# Editing a nanobody against a plasmid stabilization protein

The target is a plasmid stabilization protein from Candidatus Giovannonibacteria.

Target sequence: MWRIDFSARAEKFLKQNRISKEDIFESLSLAIKKFQGEKVNIDIKRMKGKWEKFYRIRKGEMRIIANFDFDNSSIFVDVIDWRGRAYK

Starting nanobody, numbered sequentially along the chain: QVQLQESGGGLVQAGGSLRLSCTASGRTRSTNVMGWFRQAPGKDREFVAAISSIIEFTDNAGSVKGRFTISRDNAKNTVYLQMNSLKPEDTAVYYCAASKGFSLRTEESYNYWGQGTQVTVSS

Predicted starting complex, target first:
């Protein structure tokens, strides 16, 4: 079972936009299933360079940037924003 | 191919507590969410609480927030609903449900249902 933590800025984004954490958890659950070898429909890509432990997930107009720690089964959601904004 | 058995219902005085249990059997590895719904006489069935089997995440209906806690024992394939500070308005048949999907609140996403257990809260 995977533990999920959110950064303060990710929490603020969810509150300001009235987005339920359930919507984020659905996307993260699909990502986990994909990493376990299941064929799932998810728009996810690994980030490059010094961000190589981070993944970018898109759901509609929303973008989620999260660190996946496979050794400890934990995810840190660092940024949630609308598609097309620069990663901060 | 998943069977759900509820237990722990009964009669309790207002302000009291009950713990409901739901044990899953069969092809349980295919279920991603387990939850509780309730139906009072003359009302539609409503969401109470749910827990993911993938992620450490629970969700509670606003009407029970702070009073009810959902938890699980994966070794026993059992989900618990701890109900504290019970009110007469909590009187209902409580149903355990399981989903192969990922949505927690949507009744229609739940594939398997128990037969229900009666909870009666007297004043």
């Amino acid at each position: 079972m995977w533990r999920i933590d959110f950064s303060a800025r990710a929490e603020k984004f969810l509150k300001q936009n009235r987005i339920s954490k359930e919507d984020i958890f659905e996307s993260l659950s699909l990502a986990i299933k994909k990493f376990q070898g299941e064929k799932v429909n998810i728009d996810i890509k690994r980030m490059k360079g010094k961000w190589e432990k981070f993944y970018r997930i898109r759901k509609g107009e929303m973008r989620i940037i999260a660190n996946f720690d496979f050794d400890n089964s934990s995810i840190f959601v660092d940024v949630i924003d609308w598609r097309g904004r620069a990663y901060k | 191919q998943v069977q759900l058995q509820e237990s722990g219902g009964g009669l309790v005085q207002a302000g009291g507590s009950l713990r409901l249990s739901c044990t899953a059997s069969g092809r349980t590895r295919s279920t991603n969410v387990m939850g509780w719904f309730r139906q009072a006489p003359g009302k539609d069935r409503e969401f109470v609480a749910a827990i993911s089997s993938i992620i450490e995440f629970t969700d509670n209906a606003g009407s029970v927030k702070g009073r009810f806690t959902i938890s699980r024992d994966n070794a026993k394939n059992t989900v618990y609903l701890q109900m504290n500070s019970l009110k007469p308005e909590d009187t209902a048949v409580y149903y355990c449900a399981a989903s192969k999907g990922f949505s927690l609140r949507t009744e229609e996403s739940y594939n398997y249902w128990g037969q229900g257990t009666q909870v009666t809260v007297s004043s």

All structures and binding effects described here come from prediction, not from measurement.

## Step 1: I55->Y

The I55->Y variant's predicted affinity is lower than that of the starting design, which remains the current lead. The swap puts a large aromatic ring in CDR2 where a branched aliphatic side chain was. Neither design can be placed reliably on the target, so contacts cannot explain the drop.

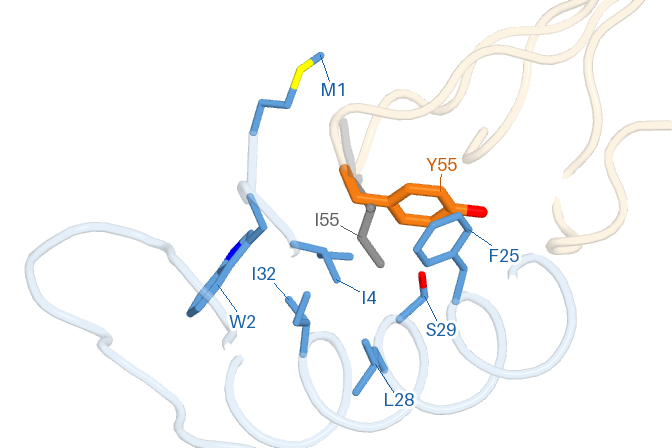
I55->Y near target M1, W2, I4, F25, L28, S29 and I32, with the old side chain gray, the new one orange and target residues blue. Dashes in these pictures mark polar contacts in a single prediction; the text goes by what most predictions agree on, which may be fewer bonds.

## Step 2: N111->D

With N111->D, predicted binding holds about steady. This CDR3 swap adds a negative charge while keeping nearly the same shape. The nanobody's placement is still uncertain, and the swap is not kept.

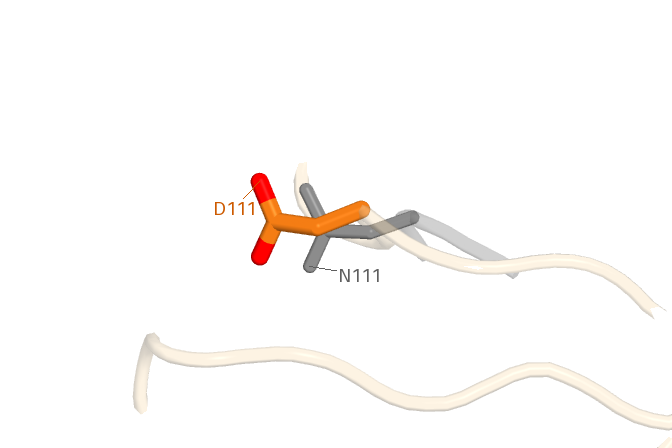
N111->D, with no target residue near enough to draw.

## Step 3: S103->R

The computed change in binding for S103->R is a large increase. Where the serine design had no dependable placement, the CDR3 arginine lies against target E22 and forms salt bridges with target D23 and E26. A long, positive side chain suits this acidic stretch of helix, which probably outweighs the nearby like charge of target K59. This variant becomes the current lead.

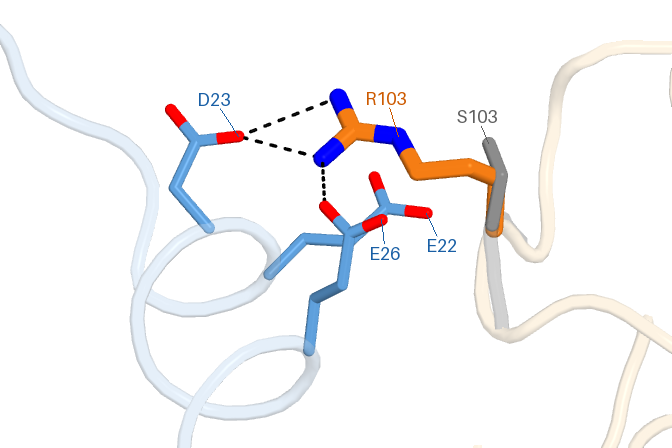
S103->R beside target E22, D23 and E26.

## Step 4: I55->V

Under I55->V, the modelled interface is about as strong as before. The shorter CDR2 side chain still rests on target I4 and F25 but no longer reaches target S29, while binder F57 and L104 pick up contact with target E22. Valine seems large enough for this hydrophobic patch, but the current lead keeps isoleucine.

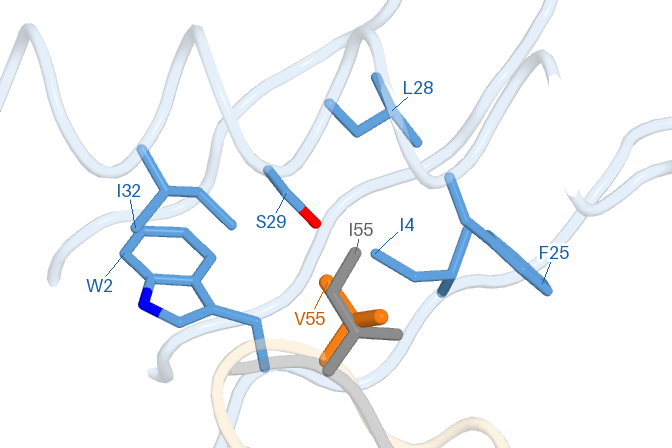
I55->V among target W2, I4, F25, L28, S29 and I32.

## Step 5: R105->S

Once R105->S is in the sequence, expected affinity is essentially unchanged. The CDR3 arginine only grazes target E22, whereas serine hydrogen bonds to it through both backbone and side chain. These bonds may do little more than replace bonds to water. The swap is set aside.

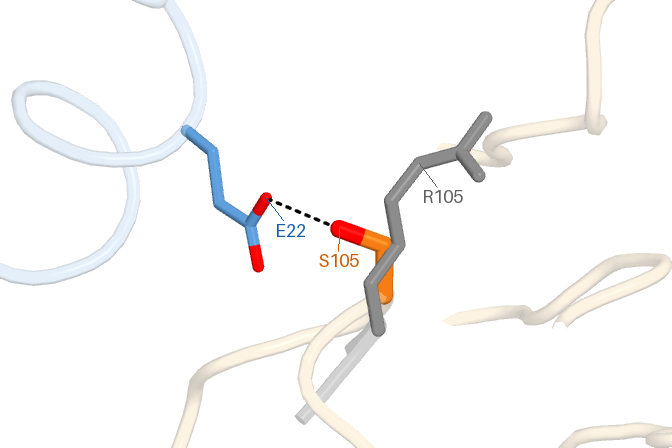
R105->S next to target E22.

## Step 6: F57->R

The F57->R variant appears to have higher predicted affinity than the current lead, and replaces it. In CDR2, arginine preserves phenylalanine's contact with target F25 and adds a salt bridge to target E22. Binder E56 also comes to rest on target W2. The gain may reflect these additions together, rather than charge alone.

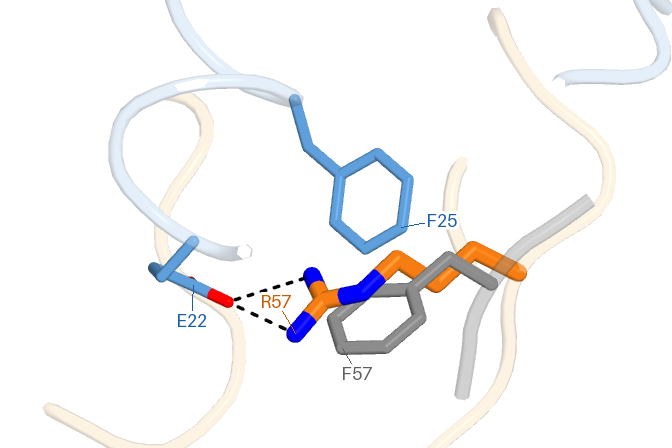
F57->R with target E22 and F25.

## Step 7: E56->G

With E56->G, predicted binding deteriorates sharply. Glycine retains this CDR2 position's main-chain hydrogen bond to target W2, but loses glutamate's packing against target W2 and R3. The backbone bond alone is apparently not enough, and glycine may also loosen the loop. E56 stays.

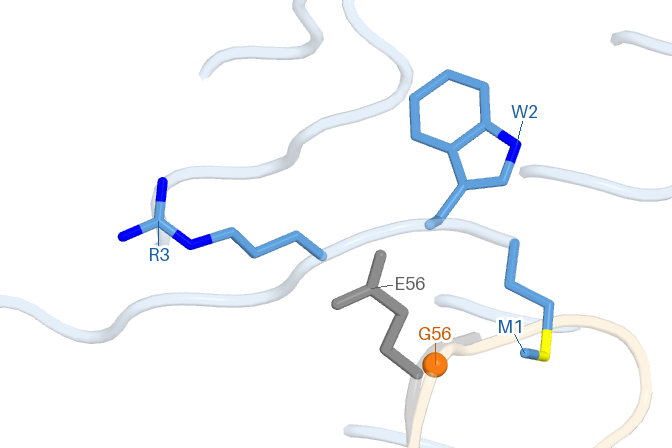
E56->G alongside target M1, W2 and R3.

## Step 8: F102->K

For F102->K, the calculated effect is a large decrease in binding. The CDR3 phenylalanine lies across target E26, S29, L30 and K33, and with lysine the nanobody no longer has a reliable placement. A flexible, charged chain is probably a poor substitute for a flat, nonpolar ring on this helix face. F102 is retained.

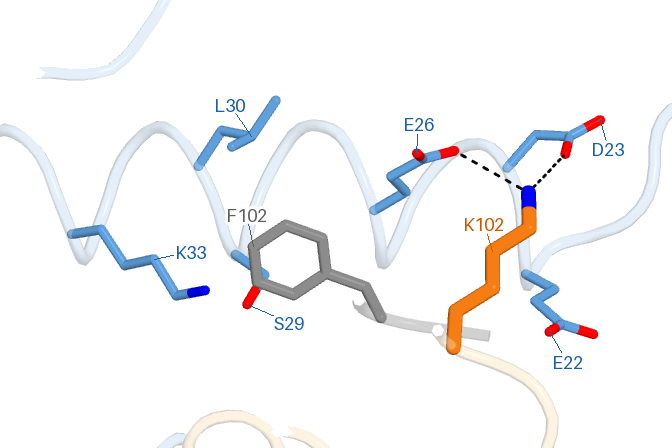
F102->K near target E22, D23, E26, S29, L30 and K33.

## Step 9: R57->K

R57->K makes the predicted interface weaker. Lysine still touches target F25, but the salt bridge to target E22 disappears, as does binder E56's contact with target W2. Keeping a positive charge at this CDR2 position does not reproduce arginine's interactions, and the swap is dropped.

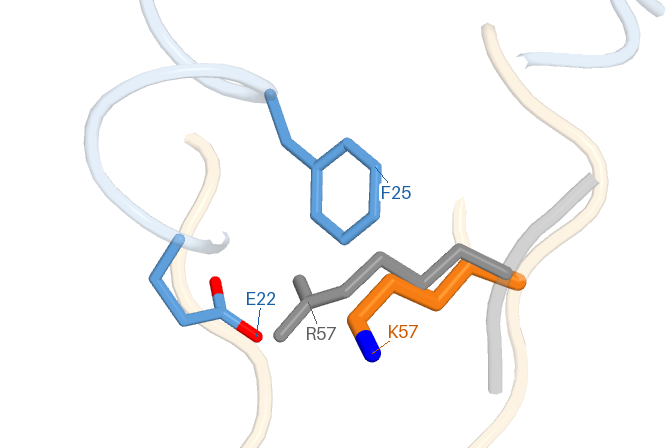
R57->K beside target E22 and F25.

## Step 10: R57->W

With R57->W in place, computed affinity is about the same. Tryptophan sits against target F25, without arginine's salt bridge to target E22, and binder E56 again loses its packing on target W2. These are the same losses as with lysine, so the contacts do not explain the different outcome. The current lead keeps R57.

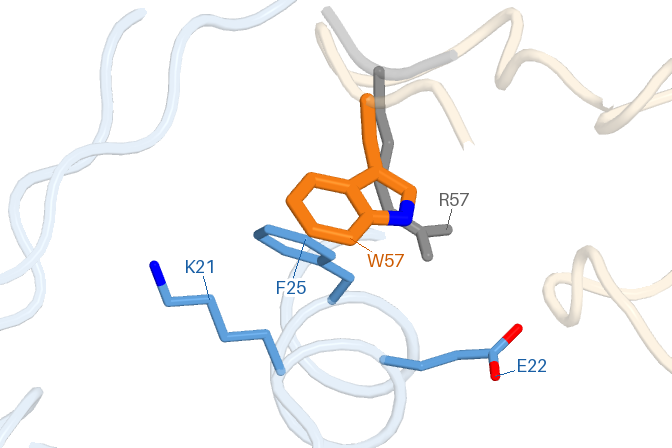
R57->W near target K21, E22 and F25.

## Step 11: R103->W

The R103->W variant's predicted affinity is far lower than the current lead's. Tryptophan keeps the contact with target E22 but cannot form salt bridges with target D23 and E26. Removing the like charge near target K59 does not make up for this. Together with step 3, the result suggests that this CDR3 site rewards charge pairing more than bulk, and R103 stays.

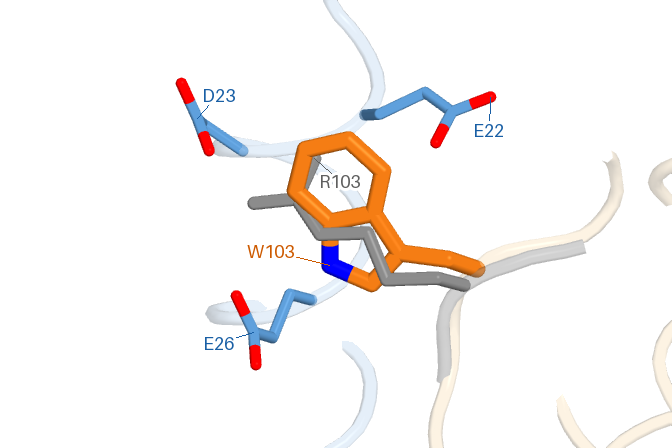
R103->W facing target E22, D23 and E26.

## Step 12: I54->L

Modelled binding holds roughly steady with I54->L. Like isoleucine, leucine at this CDR2 position makes a main-chain hydrogen bond with target W2 and nestles against target S29, I32 and K33. Binder E56 loses its packing on target W2 at no evident cost. The site seems to accept either isomer, and the current lead is unchanged.

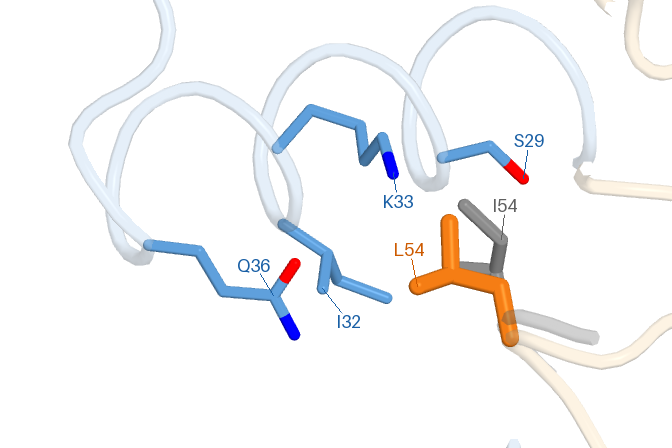
I54->L among target S29, I32, K33 and Q36.

## Step 13: F102->N

The predicted change for F102->N is a steep decrease in binding. Asparagine still meets target E26 and S29 but falls short of target L30 and K33. Binder I55 gains contact with target S29, while binder E56 loses its packing on target W2. As with lysine, the likely problem is the missing broad, nonpolar surface, so this CDR3 position keeps phenylalanine.

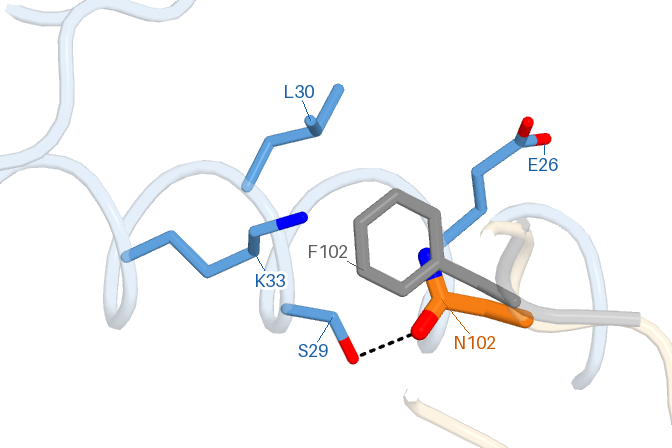
F102->N against target E26, S29, L30 and K33.

## Step 14: R57->D

Under R57->D, the interface is predicted to be neither clearly stronger nor weaker. Aspartate touches target F25, while the salt bridge to target E22 and binder E56's packing on target W2 both go. Since even a reversed charge is tolerated, that salt bridge looks dispensable, and the contacts leave lysine's poorer showing unexplained. The swap is not carried forward.

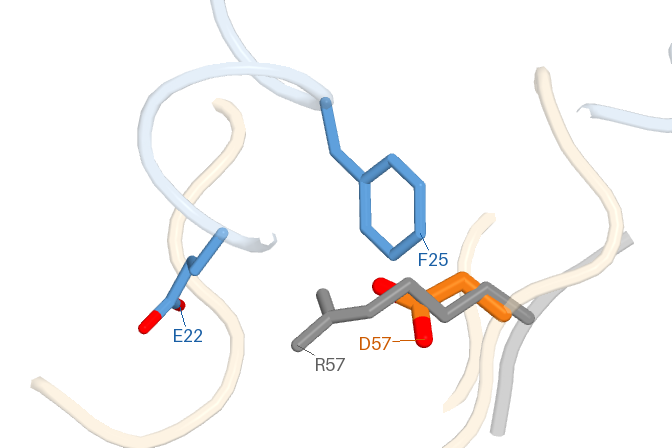
R57->D with target E22 and F25.

## Step 15: N32->M

Once N32->M is made, expected affinity is much lower. In CDR1, asparagine hydrogen bonds to target K33, whereas methionine merely leans on it. Binder R103 is also no longer close to target K59, but the design fares badly despite that relief. The target lysine probably needs a polar partner here, and N32 remains.

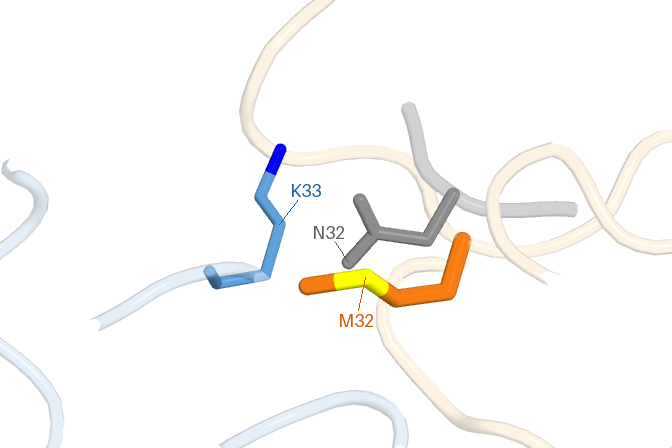
N32->M next to target K33.

## Step 16: L104->Y

The L104->Y variant appears to have much lower predicted affinity than the current lead. With leucine, the CDR3 backbone hydrogen bonds to target E22. Tyrosine trades that bond for simple packing on the same residue, and binder E56 loses its packing on target W2. The larger ring may shift the loop out of bonding position. L104 is kept.

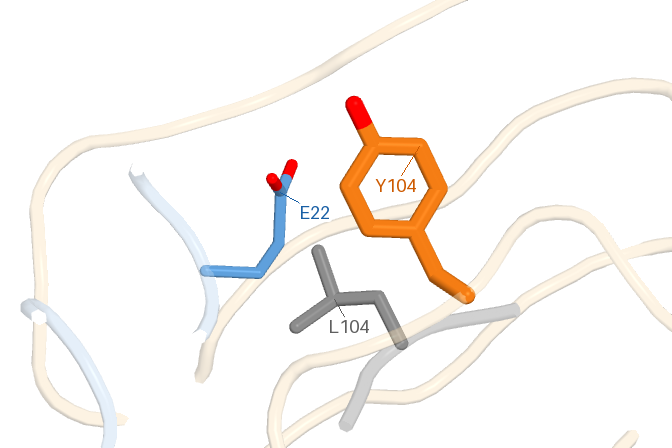
L104->Y beside target E22.

## Step 17: I54->V

With I54->V, predicted binding improves. Valine preserves the main-chain hydrogen bond to target W2 and the contacts with target S29 and I32, giving up the one with target K33. Meanwhile, binder R103 gains packing against target E26. A smaller CDR2 side chain may let the nanobody settle more snugly on the helix. This variant becomes the current lead.

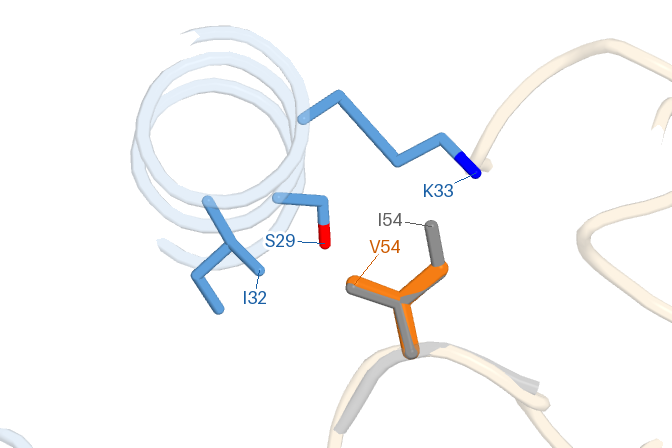
I54->V near target S29, I32 and K33.

## Step 18: I55->L

The computed effect of I55->L is a large decrease in binding. Leucine touches target I4 and F25 just as isoleucine does, and the only contact lost is between binder E56 and target M1, which hardly explains so large a drop. Shape may matter at this CDR2 position: isoleucine and the tolerated valine branch next to the backbone, while leucine and tyrosine do not. The current lead keeps I55.

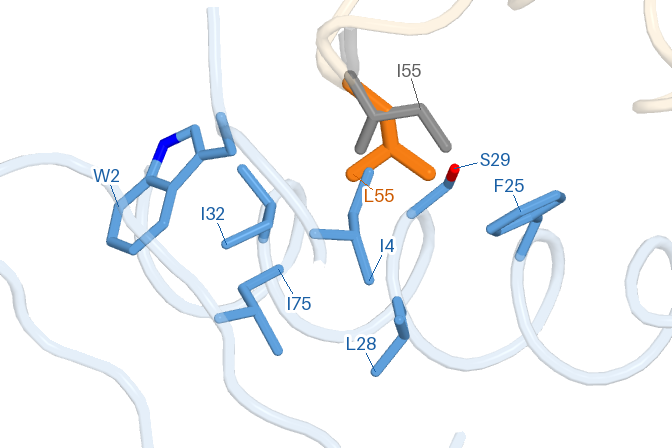
I55->L among target W2, I4, F25, L28, S29, I32 and I75.

## The resulting design

The best design overall carries I54->V/F57->R/S103->R. Its predicted binding is far better than that of the start, and its interface is modelled with confidence.

Final sequence: QVQLQESGGGLVQAGGSLRLSCTASGRTRSTNVMGWFRQAPGKDREFVAAISSVIERTDNAGSVKGRFTISRDNAKNTVYLQMNSLKPEDTAVYYCAASKGFRLRTEESYNYWGQGTQVTVSS

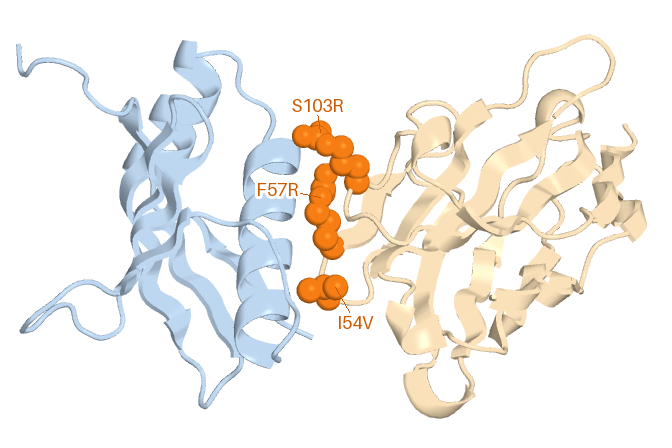
The whole final complex, with the target pale blue, the binder pale orange and side chains that differ from the start as orange spheres.

## What this target wants from a binder

The predictions favor a binder that covers the target's helical face from E22 to K33 and also holds its N-terminal segment.

In CDR3, they favor arginine at 103, paired with target D23 and E26, and a broad nonpolar ring at 102, lying across target E26, S29, L30 and K33. Leucine at 104 preserves a backbone hydrogen bond to target E22, while position 105 accepts serine as readily as arginine. In CDR1, asparagine at 32 provides a polar partner for target K33.

In CDR2, the models prefer a compact valine at 54 against target S29 and I32, and isoleucine or valine at 55 on target I4 and F25. Binder residues 54 and 56 bond to the main chain of target W2. Glutamate at 56 also covers target M1, W2 and R3 and, in the final design, forms a salt bridge with that R3, while framework R72 of the binder rests on target M1. Position 57, against target F25, is more forgiving: arginine, tryptophan and aspartate fare similarly.

The predictions argue against methionine at binder position 32, leucine or tyrosine at 55, glycine at 56, lysine or phenylalanine at 57, lysine or asparagine at 102, serine or tryptophan at 103, and tyrosine at 104.